Fitting a minibinder to a PemK-like toxin

The target was a PemK-like, MazF-like toxin from Bacillota, part of a type II toxin-antitoxin system. Its binding site lay mostly on loops, and the binder was a helical protein of 74 residues. All structures were computed, and every effect described here came from a model's assessment of the predicted interface, with nothing measured.

Target sequence: MNELYNVVFVKEGYFRNNKNFIEMLDHNKPQKQSRRHYVFLQVQYKNNNILIPLRSKLRTNKGVGVIGFPVPSEKLPDAGLDYRKMLIINDTSYIEKPKHTRIPKSQQKILQNNYHKIKEEVTAYIKGYIKSALKNREKKDKKYIFSSLHNYHQELGILEVLEAREEAASTKE

Starting binder: SEEEIVEALLELIEEENDEAEDLREELIEAAQDGINGKSAKFSDEEIDELYELYQAGDYREFLELFFEFKRKNQ

Modelled complex:
Amino acid sequence: MNELYNVVFVKEGYFRNNKNFIEMLDHNKPQKQSRRHYVFLQVQYKNNNILIPLRSKLRTNKGVGVIGFPVPSEKLPDAGLDYRKMLIINDTSYIEKPKHTRIPKSQQKILQNNYHKIKEEVTAYIKGYIKSALKNREKKDKKYIFSSLHNYHQELGILEVLEAREEAASTKE
Amino acid sequence: SEEEIVEALLELIEEENDEAEDLREELIEAAQDGINGKSAKFSDEEIDELYELYQAGDYREFLELFFEFKRKNQ
């Protein structure tokens, strides 16, 4: 039973096939994005598979709310999960599960002990993003302007709502 | 001079590392907040223009436009 704690890698092909995606970590360097520089914590949100990158240096939130979760190690005291850079990957052919955990035991313990809290915070981040995007504020709100969720409006149901609004406006002219 | 400032910032923000990414983001956030009491907040349209240049990786043009808007909003 490993549903409480599951870390994965993302294959290089995902980034190559989505070069137009914005706010991706290490933009234009698919090899660095996909490989062993980034371990992702896997969580579920409704019918979506969410991958949250573990970064070596987590940016402080500067009062914009919860945008990450600290996961320090001896070598990387500022490391953490970056909620702003989460991926939605439902095609699991892009996901590689390592045989052995690739992070220090101290970080493993933090993730395992806080998995429920992290999942709650990820859910709240996504819900807040959706509300912001439905108000056309996702590229103005400091919490969401640098979010990789800009790439996943279809998966989040946002695209459907926005397209319906545009069709309604066109038929009234 | 402003040209010297632009060149110095360009060397810092064009790198492909976390510090450069943080600085690029901090410049956009400064535009959103108004720069330390020296300028008004940039308009939503000005932020959109800066964001597009930031996304395209056109960092020289980004910085030049940033300072143009900074002067406009003083």

The site was rich in positive charge, including Arg55, Lys57, Arg59, Arg84, Lys140 and Lys142. It also offered the acidic Glu23 and Asp26 and the nonpolar Ile145 and Phe146. The binder approached it mainly with its second and third helices. Each design was made from the best one so far, called the template, and compared with it. Swaps were always in the binder, and the contact partners named for them belong to the target.

The first design changed glutamate 25 to tyrosine, isoleucine 28 to asparagine and tyrosine 54 to valine. All three had touched target Phe146, while Glu25 also formed salt bridges with Arg59 and Arg84, and Tyr54 hydrogen-bonded to Glu23. The design ranked far lower and could not be placed reliably on the target. Disturbing three neighbors of one aromatic ring, along with two charge pairs, probably removed too much support.

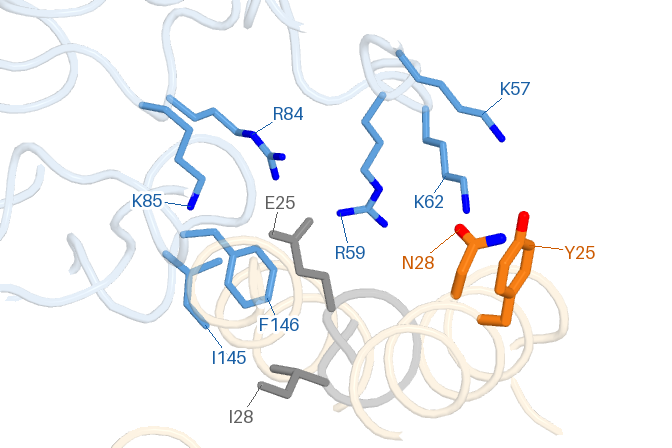
Glutamate 25 to tyrosine and isoleucine 28 to asparagine on the template's pose, near target Arg59, Arg84 and Phe146, with old side chains gray, new ones orange and target residues blue. These views use one predicted model apiece and draw its polar contacts as dashes; the text follows the consensus of the predictions, so the two can differ.

Next came glutamate 16 to aspartate, in a loop resting against target Lys29, and glutamate 26 to glutamine, which had only grazed Arg59. This design ranked higher and became the template. Asp16 stayed against Lys29 and gained a salt bridge to Lys32, though it lay near the like-charged Asp26. Gln26 still just brushed Arg59, so the new bridge was the likelier cause, though neither swap was tested alone.

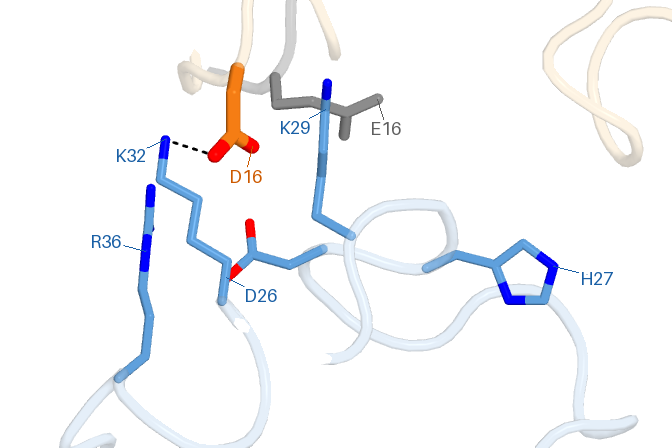
Glutamate 16 to aspartate, near target Asp26, Lys29 and Lys32.

Glutamate 14 to proline, aspartate 33 to serine and aspartate 44 to glutamate followed. Glu14, in the first helix, had no lasting contact, whereas Asp33 paired with target Lys142 and Asp44 lay against Lys140. The result ranked much worse, and its placement was uncertain. Proline may have disturbed the helix, and serine could not replace the charge of Asp33.

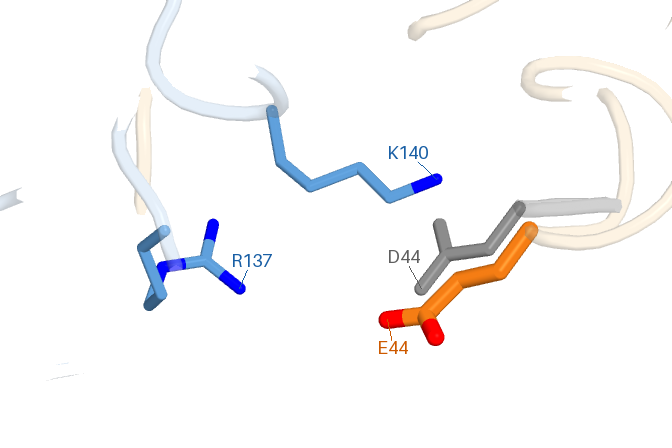
Aspartate 44 to glutamate, beside target Arg137 and Lys140.

Another design combined asparagine 17 to arginine with glutamate 29 to leucine. Asn17 had no steady partner, while Glu29 bridged to target Arg59 and touched Phe146. It ranked far below the template. Leu29 settled against Asn61, Lys142 and Phe146, and Arg17 found no partner. The bridge from position 29 was gone, as were the binder's Asp18 bridge to Arg55 and its Tyr51 hydrogen bond to the Ile145 backbone. These losses may have mattered, but could not be assigned to one swap.

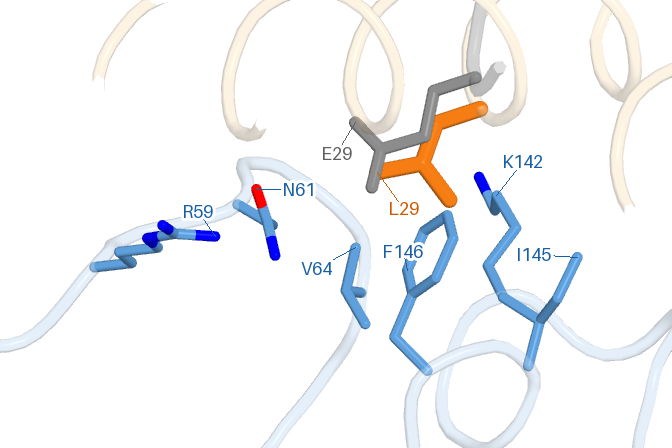
Glutamate 29 to leucine, among target Arg59, Asn61, Lys142 and Phe146.

Asparagine 17 to arginine was then paired with aspartate 44 to glutamate, at the position beside target Lys140. The design ranked about level with the template, which was kept. Arg17 again had no partner, while Glu44 bridged to Arg137 and the binder's Arg24 reached Glu23 and Phe146. Lost hydrogen bonds from the binder's Tyr51 and Tyr54 perhaps offset those gains.

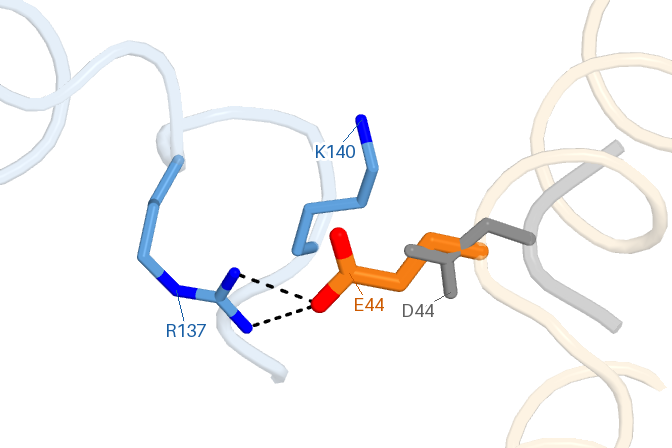
Aspartate 44 to glutamate, with target Arg137 and Lys140.

The sixth design changed aspartate 16 to lysine, aspartate 22 to glutamate and glycine 57 to glutamine. Asp16 had bridged to target Lys32 and Asp22 to Arg59, while Gly57 sat in a loop without steady contacts. It ranked far worse, with no dependable binding arrangement. Lysine would have brought positive charge toward target Lys29 and Lys32, and replacing glycine may have strained the loop.

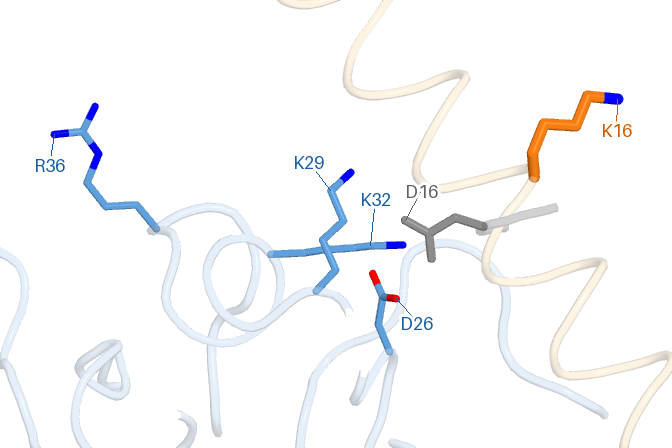
Aspartate 16 to lysine, near target Asp26, Lys29 and Lys32.

Glutamate 29 to isoleucine, glutamine 32 to methionine and tyrosine 54 to lysine were tried together. The old residues had made polar links to target Arg59, the Lys140 backbone and Glu23, respectively, and Glu29 and Tyr54 both touched Phe146. This combination ranked much lower, and the model could not settle on a placement. Giving up three links together may have been too costly.

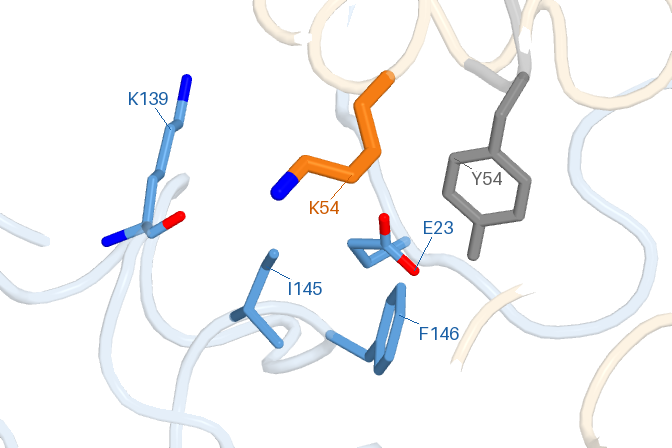
Tyrosine 54 to lysine on the template's pose, near target Glu23 and Phe146.

Tyrosine 54 to lysine, at the position touching target Glu23 and Phe146, next accompanied asparagine 17 to arginine, which had no partner to lose. The design ranked far lower and lacked a trustworthy pose. Since Arg17 had once been tolerated, losing the tyrosine seemed the likelier difficulty on this template.

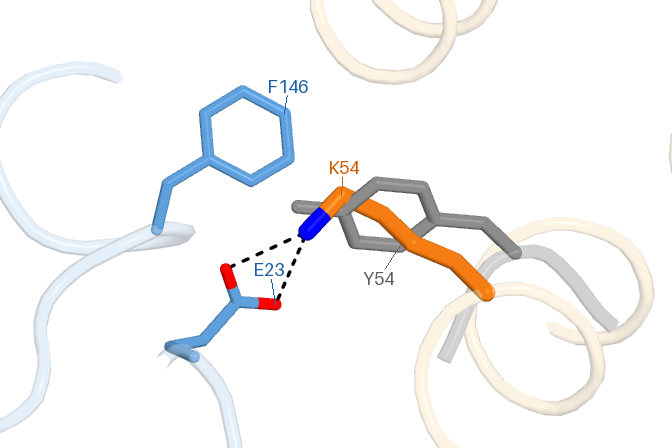
Tyrosine 54 to lysine, with target Glu23 and Phe146.

The following design joined glutamate 11 to lysine with glutamate 29 to leucine. Glu11 had no regular target contact, and Glu29 touched Arg59 and Phe146. The pair ranked better and was carried forward. Leu29 lay against Phe146 and Lys142, where a nonpolar side chain could suit the ring and the lysine's carbon chain. Lys11 made no steady contact. Because leucine had fared poorly alongside Arg17, its value apparently depended on the accompanying swap.

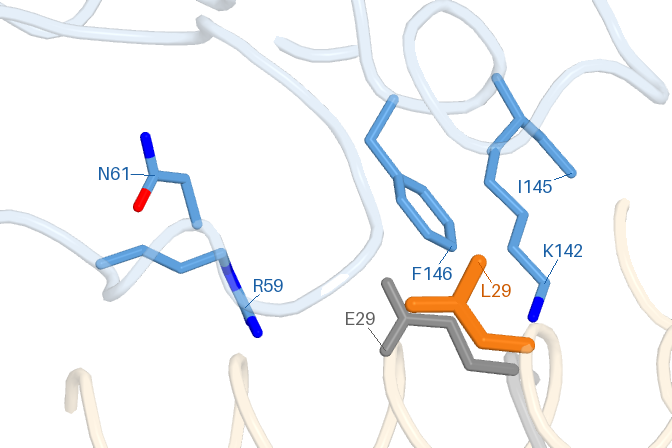
Glutamate 29 to leucine, near target Arg59, Lys142 and Phe146.

Glutamate 14 to proline and glutamine 26 to glutamate then altered two positions with no steady contacts in the new template. The ranking was far worse. Pro14 found no partner and Glu26 only skimmed target Asn61. The binder's Asp16 lost a bridge to Lys29, and its Asp18 left Arg55 for Lys29 and Lys32. Proline, which cannot donate a backbone hydrogen bond, may have distorted the first helix and displaced these nearby acids.

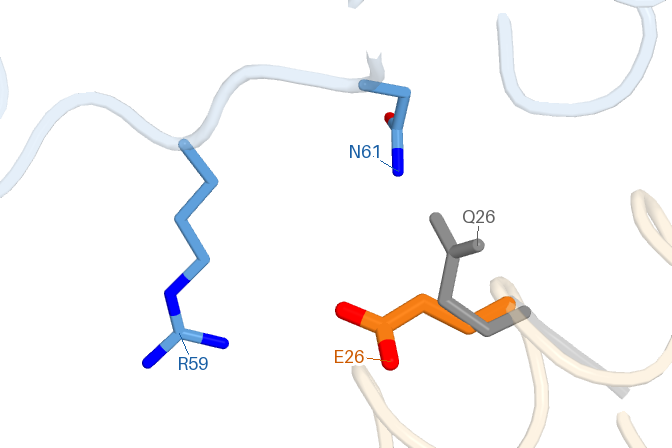
Glutamine 26 to glutamate, beside target Arg59 and Asn61.

Aspartate 33 to serine was combined with tyrosine 54 to lysine. Asp33 had paired with target Lys142, and Tyr54 had touched Glu23 and Phe146. This design ranked lower. The binder shifted, leaving Ser33 without a partner and Lys54 hydrogen-bonded to the Lys139 backbone. New salt bridges elsewhere apparently did not make up for the lost contacts.

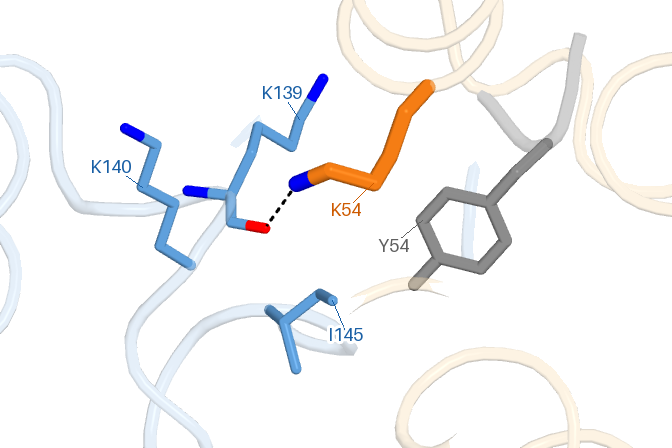
Tyrosine 54 to lysine, with the old binder laid onto the new pose near target Lys139, Lys140 and Ile145.

The twelfth design changed aspartate 16 to glutamine and glutamate 25 to lysine. Asp16 had bridged to target Lys29, and Glu25 to Arg59 and Arg84 while touching Phe146. It ranked far below the template. Gln16 only brushed Asn28 and Lys29. Lys25 kept the ring contact but sat near the positive Lys85. Exchanging charge attraction for repulsion plausibly contributed to the drop.

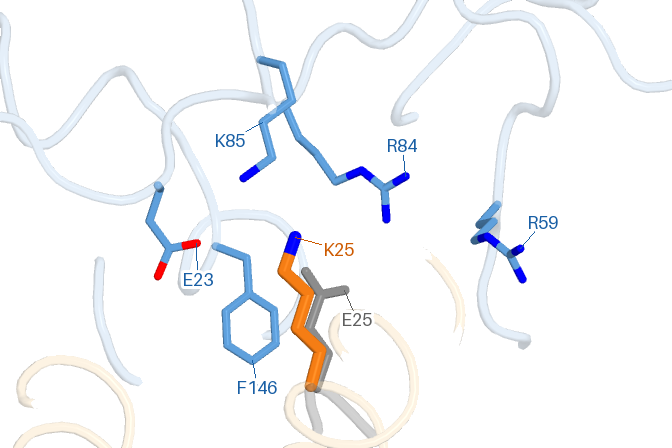
Glutamate 25 to lysine, among target Arg59, Arg84, Lys85 and Phe146.

Isoleucine 13 to alanine, leucine 23 to valine and glutamine 32 to methionine came next. Only Gln32 had a steady contact, a hydrogen bond to the target's Lys140 backbone. The design ranked higher and took over as the template. Met32 lay against Lys140, Lys142 and Ile145, and the binder's Asp33 added close contact with Lys142, although its Tyr54 lost the bond to Glu23. Methionine's flexible, nonpolar chain may have suited this patch, but the two smaller residues could have helped indirectly.

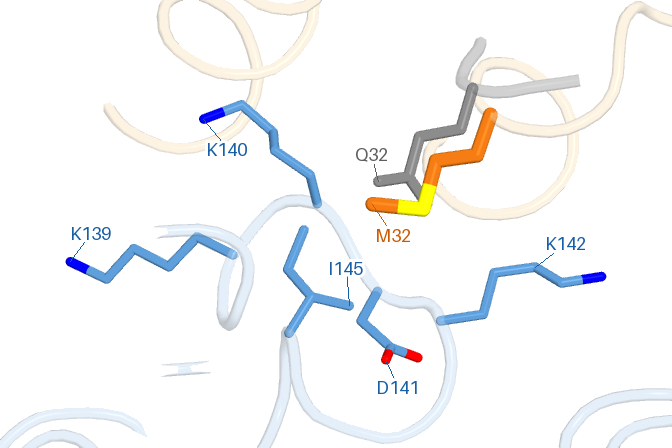
Glutamine 32 to methionine, near target Lys140, Lys142 and Ile145.

Glutamine 26 to glutamate was then tried with glutamate 68 to lysine. Gln26 now hydrogen-bonded to target Asn61, while Glu68, in the fourth helix, had no partner. The ranking was essentially unchanged, and the template stayed. Glu26 kept the hydrogen bond and added a bridge to Arg59, and Lys68 made no steady contact. The contacts did not explain why the extra bridge brought no gain.

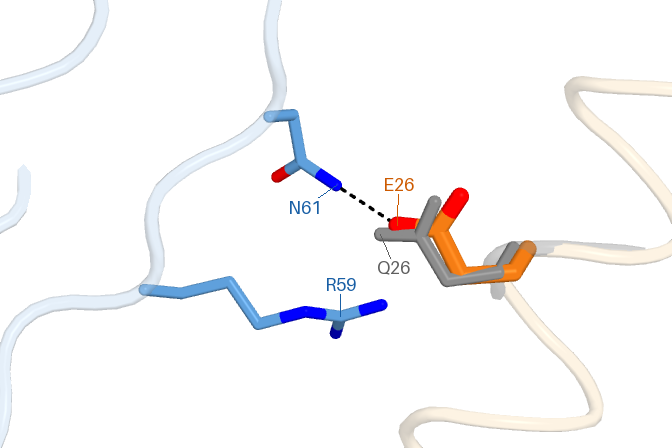
Glutamine 26 to glutamate, with target Arg59 and Asn61.

A further design changed glutamate 21 to aspartate, aspartate 44 to glutamate and isoleucine 47 to glutamate. Glu21 had grazed target Arg59, Asp44 bridged to Arg137, and both Asp44 and Ile47 lay against Lys140. It ranked much worse. Glu47 paired with Lys140, but Asp21 and Glu44 had no steady partners, and the binder's Tyr51 lost contact with Phe146. A charge in place of isoleucine may have unsettled the third helix.

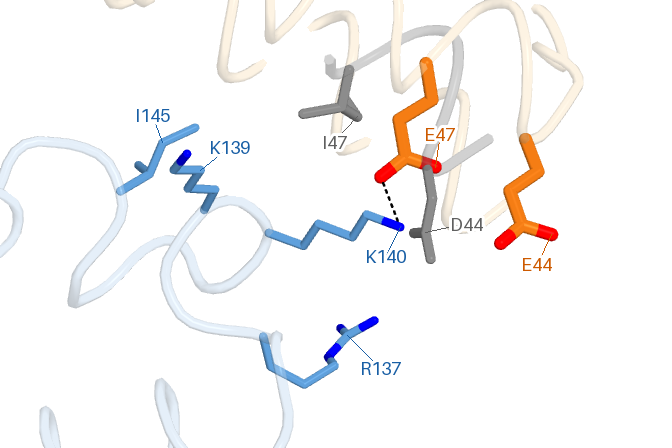
Isoleucine 47 to glutamate and aspartate 44 to glutamate, near target Arg137 and Lys140.

Asparagine 17 to arginine, glutamine 26 to glutamate and tyrosine 54 to lysine were then combined. Asn17 had no partner, Gln26 bonded to target Asn61, and Tyr54 touched only Phe146. This design ranked better and became the template. In a shifted pose, Arg17 met target Asp26, Glu26 bridged to Arg59, and Lys54 bridged to Glu23 while still touching Phe146. The binder's Asp18 also settled against Leu25 and Asp26. Each swap had appeared in lower-ranking designs, so the gain probably depended on their combination and on this template, where tyrosine no longer had a hydrogen bond to lose.

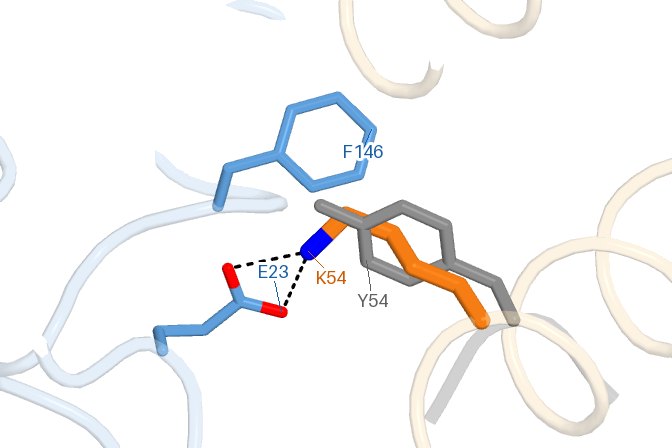
Tyrosine 54 to lysine, beside target Glu23 and Phe146.

Glutamate 25 to proline was paired with tyrosine 51 to lysine. Glu25 had bridged to target Arg84 and Lys85. Tyr51 had touched Lys139, Ile145 and Phe146 and hydrogen-bonded to Glu23 and the Ile145 backbone. The design ranked far lower, with no reliable placement. Two well-connected residues were gone, and proline probably disrupted the second helix.

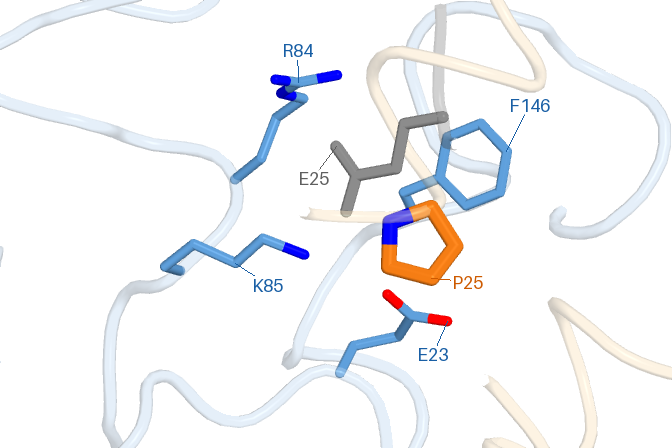
Glutamate 25 to proline on the template's pose, near target Arg84, Lys85 and Phe146.

Glutamate 15 to tryptophan was tested with aspartate 33 to valine. The backbone of Glu15 had hydrogen-bonded to target Arg35, and Asp33 bridged to Lys142. The result ranked far worse. The binder moved, Trp15 found no partner, and Val33 touched Lys140 and Lys142 without a charge to pair. The binder's Arg17 and Asp18 also lost contacts with target Asp26, suggesting that both ends of the second helix had been disturbed.

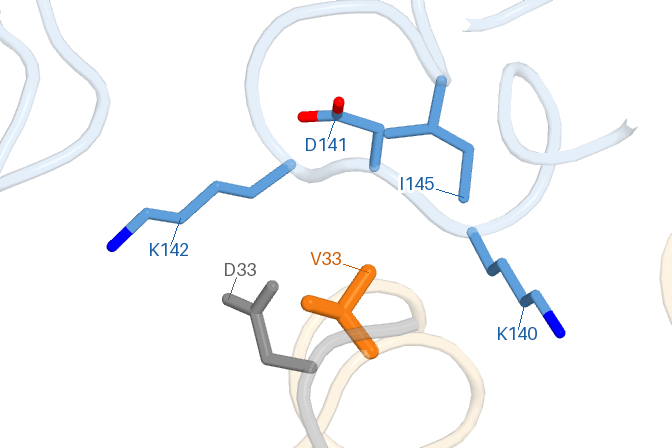
Aspartate 33 to valine, with the old binder laid onto the new pose near target Lys140 and Lys142.

The best design overall was the sixteenth, which ranked far higher than the start and had a confidently predicted interface. It differed from the starting binder by Lys11, Ala13, Asp16, Arg17, Val23, Leu29, Met32 and Lys54, position 26 having returned to glutamate.

Final binder: SEEEIVEALLKLAEEDRDEAEDVREELILAAMDGINGKSAKFSDEEIDELYELKQAGDYREFLELFFEFKRKNQ

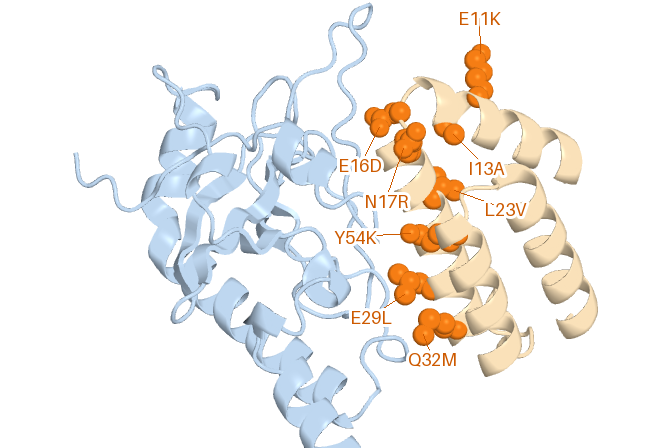
The whole final complex, with the target pale blue, the binder pale orange and side chains that differ from the start shown as orange spheres.

The predictions favored a nonpolar center flanked by matched charges. The binder's Ile28, Leu29 and Tyr51 surrounded target Phe146, with Tyr51 also supplying hydrogen bonds and Met32 lying against Lys142. Acids suited binder positions 19, 22 and 26 facing the Arg59 region, 25 facing Arg84 and Lys85, 33 facing Lys142, and 48 facing Lys140. Positive side chains at 17 and 54 could meet target Asp26 and Glu23, but appeared in an improved design only alongside Glu26 on a later template. The predictions argued against proline in the helices, lysine facing the target's basic clusters, and removing the acid at 25 or 33. Since swaps always came in groups, these preferences were better supported as combinations than as rules for single residues.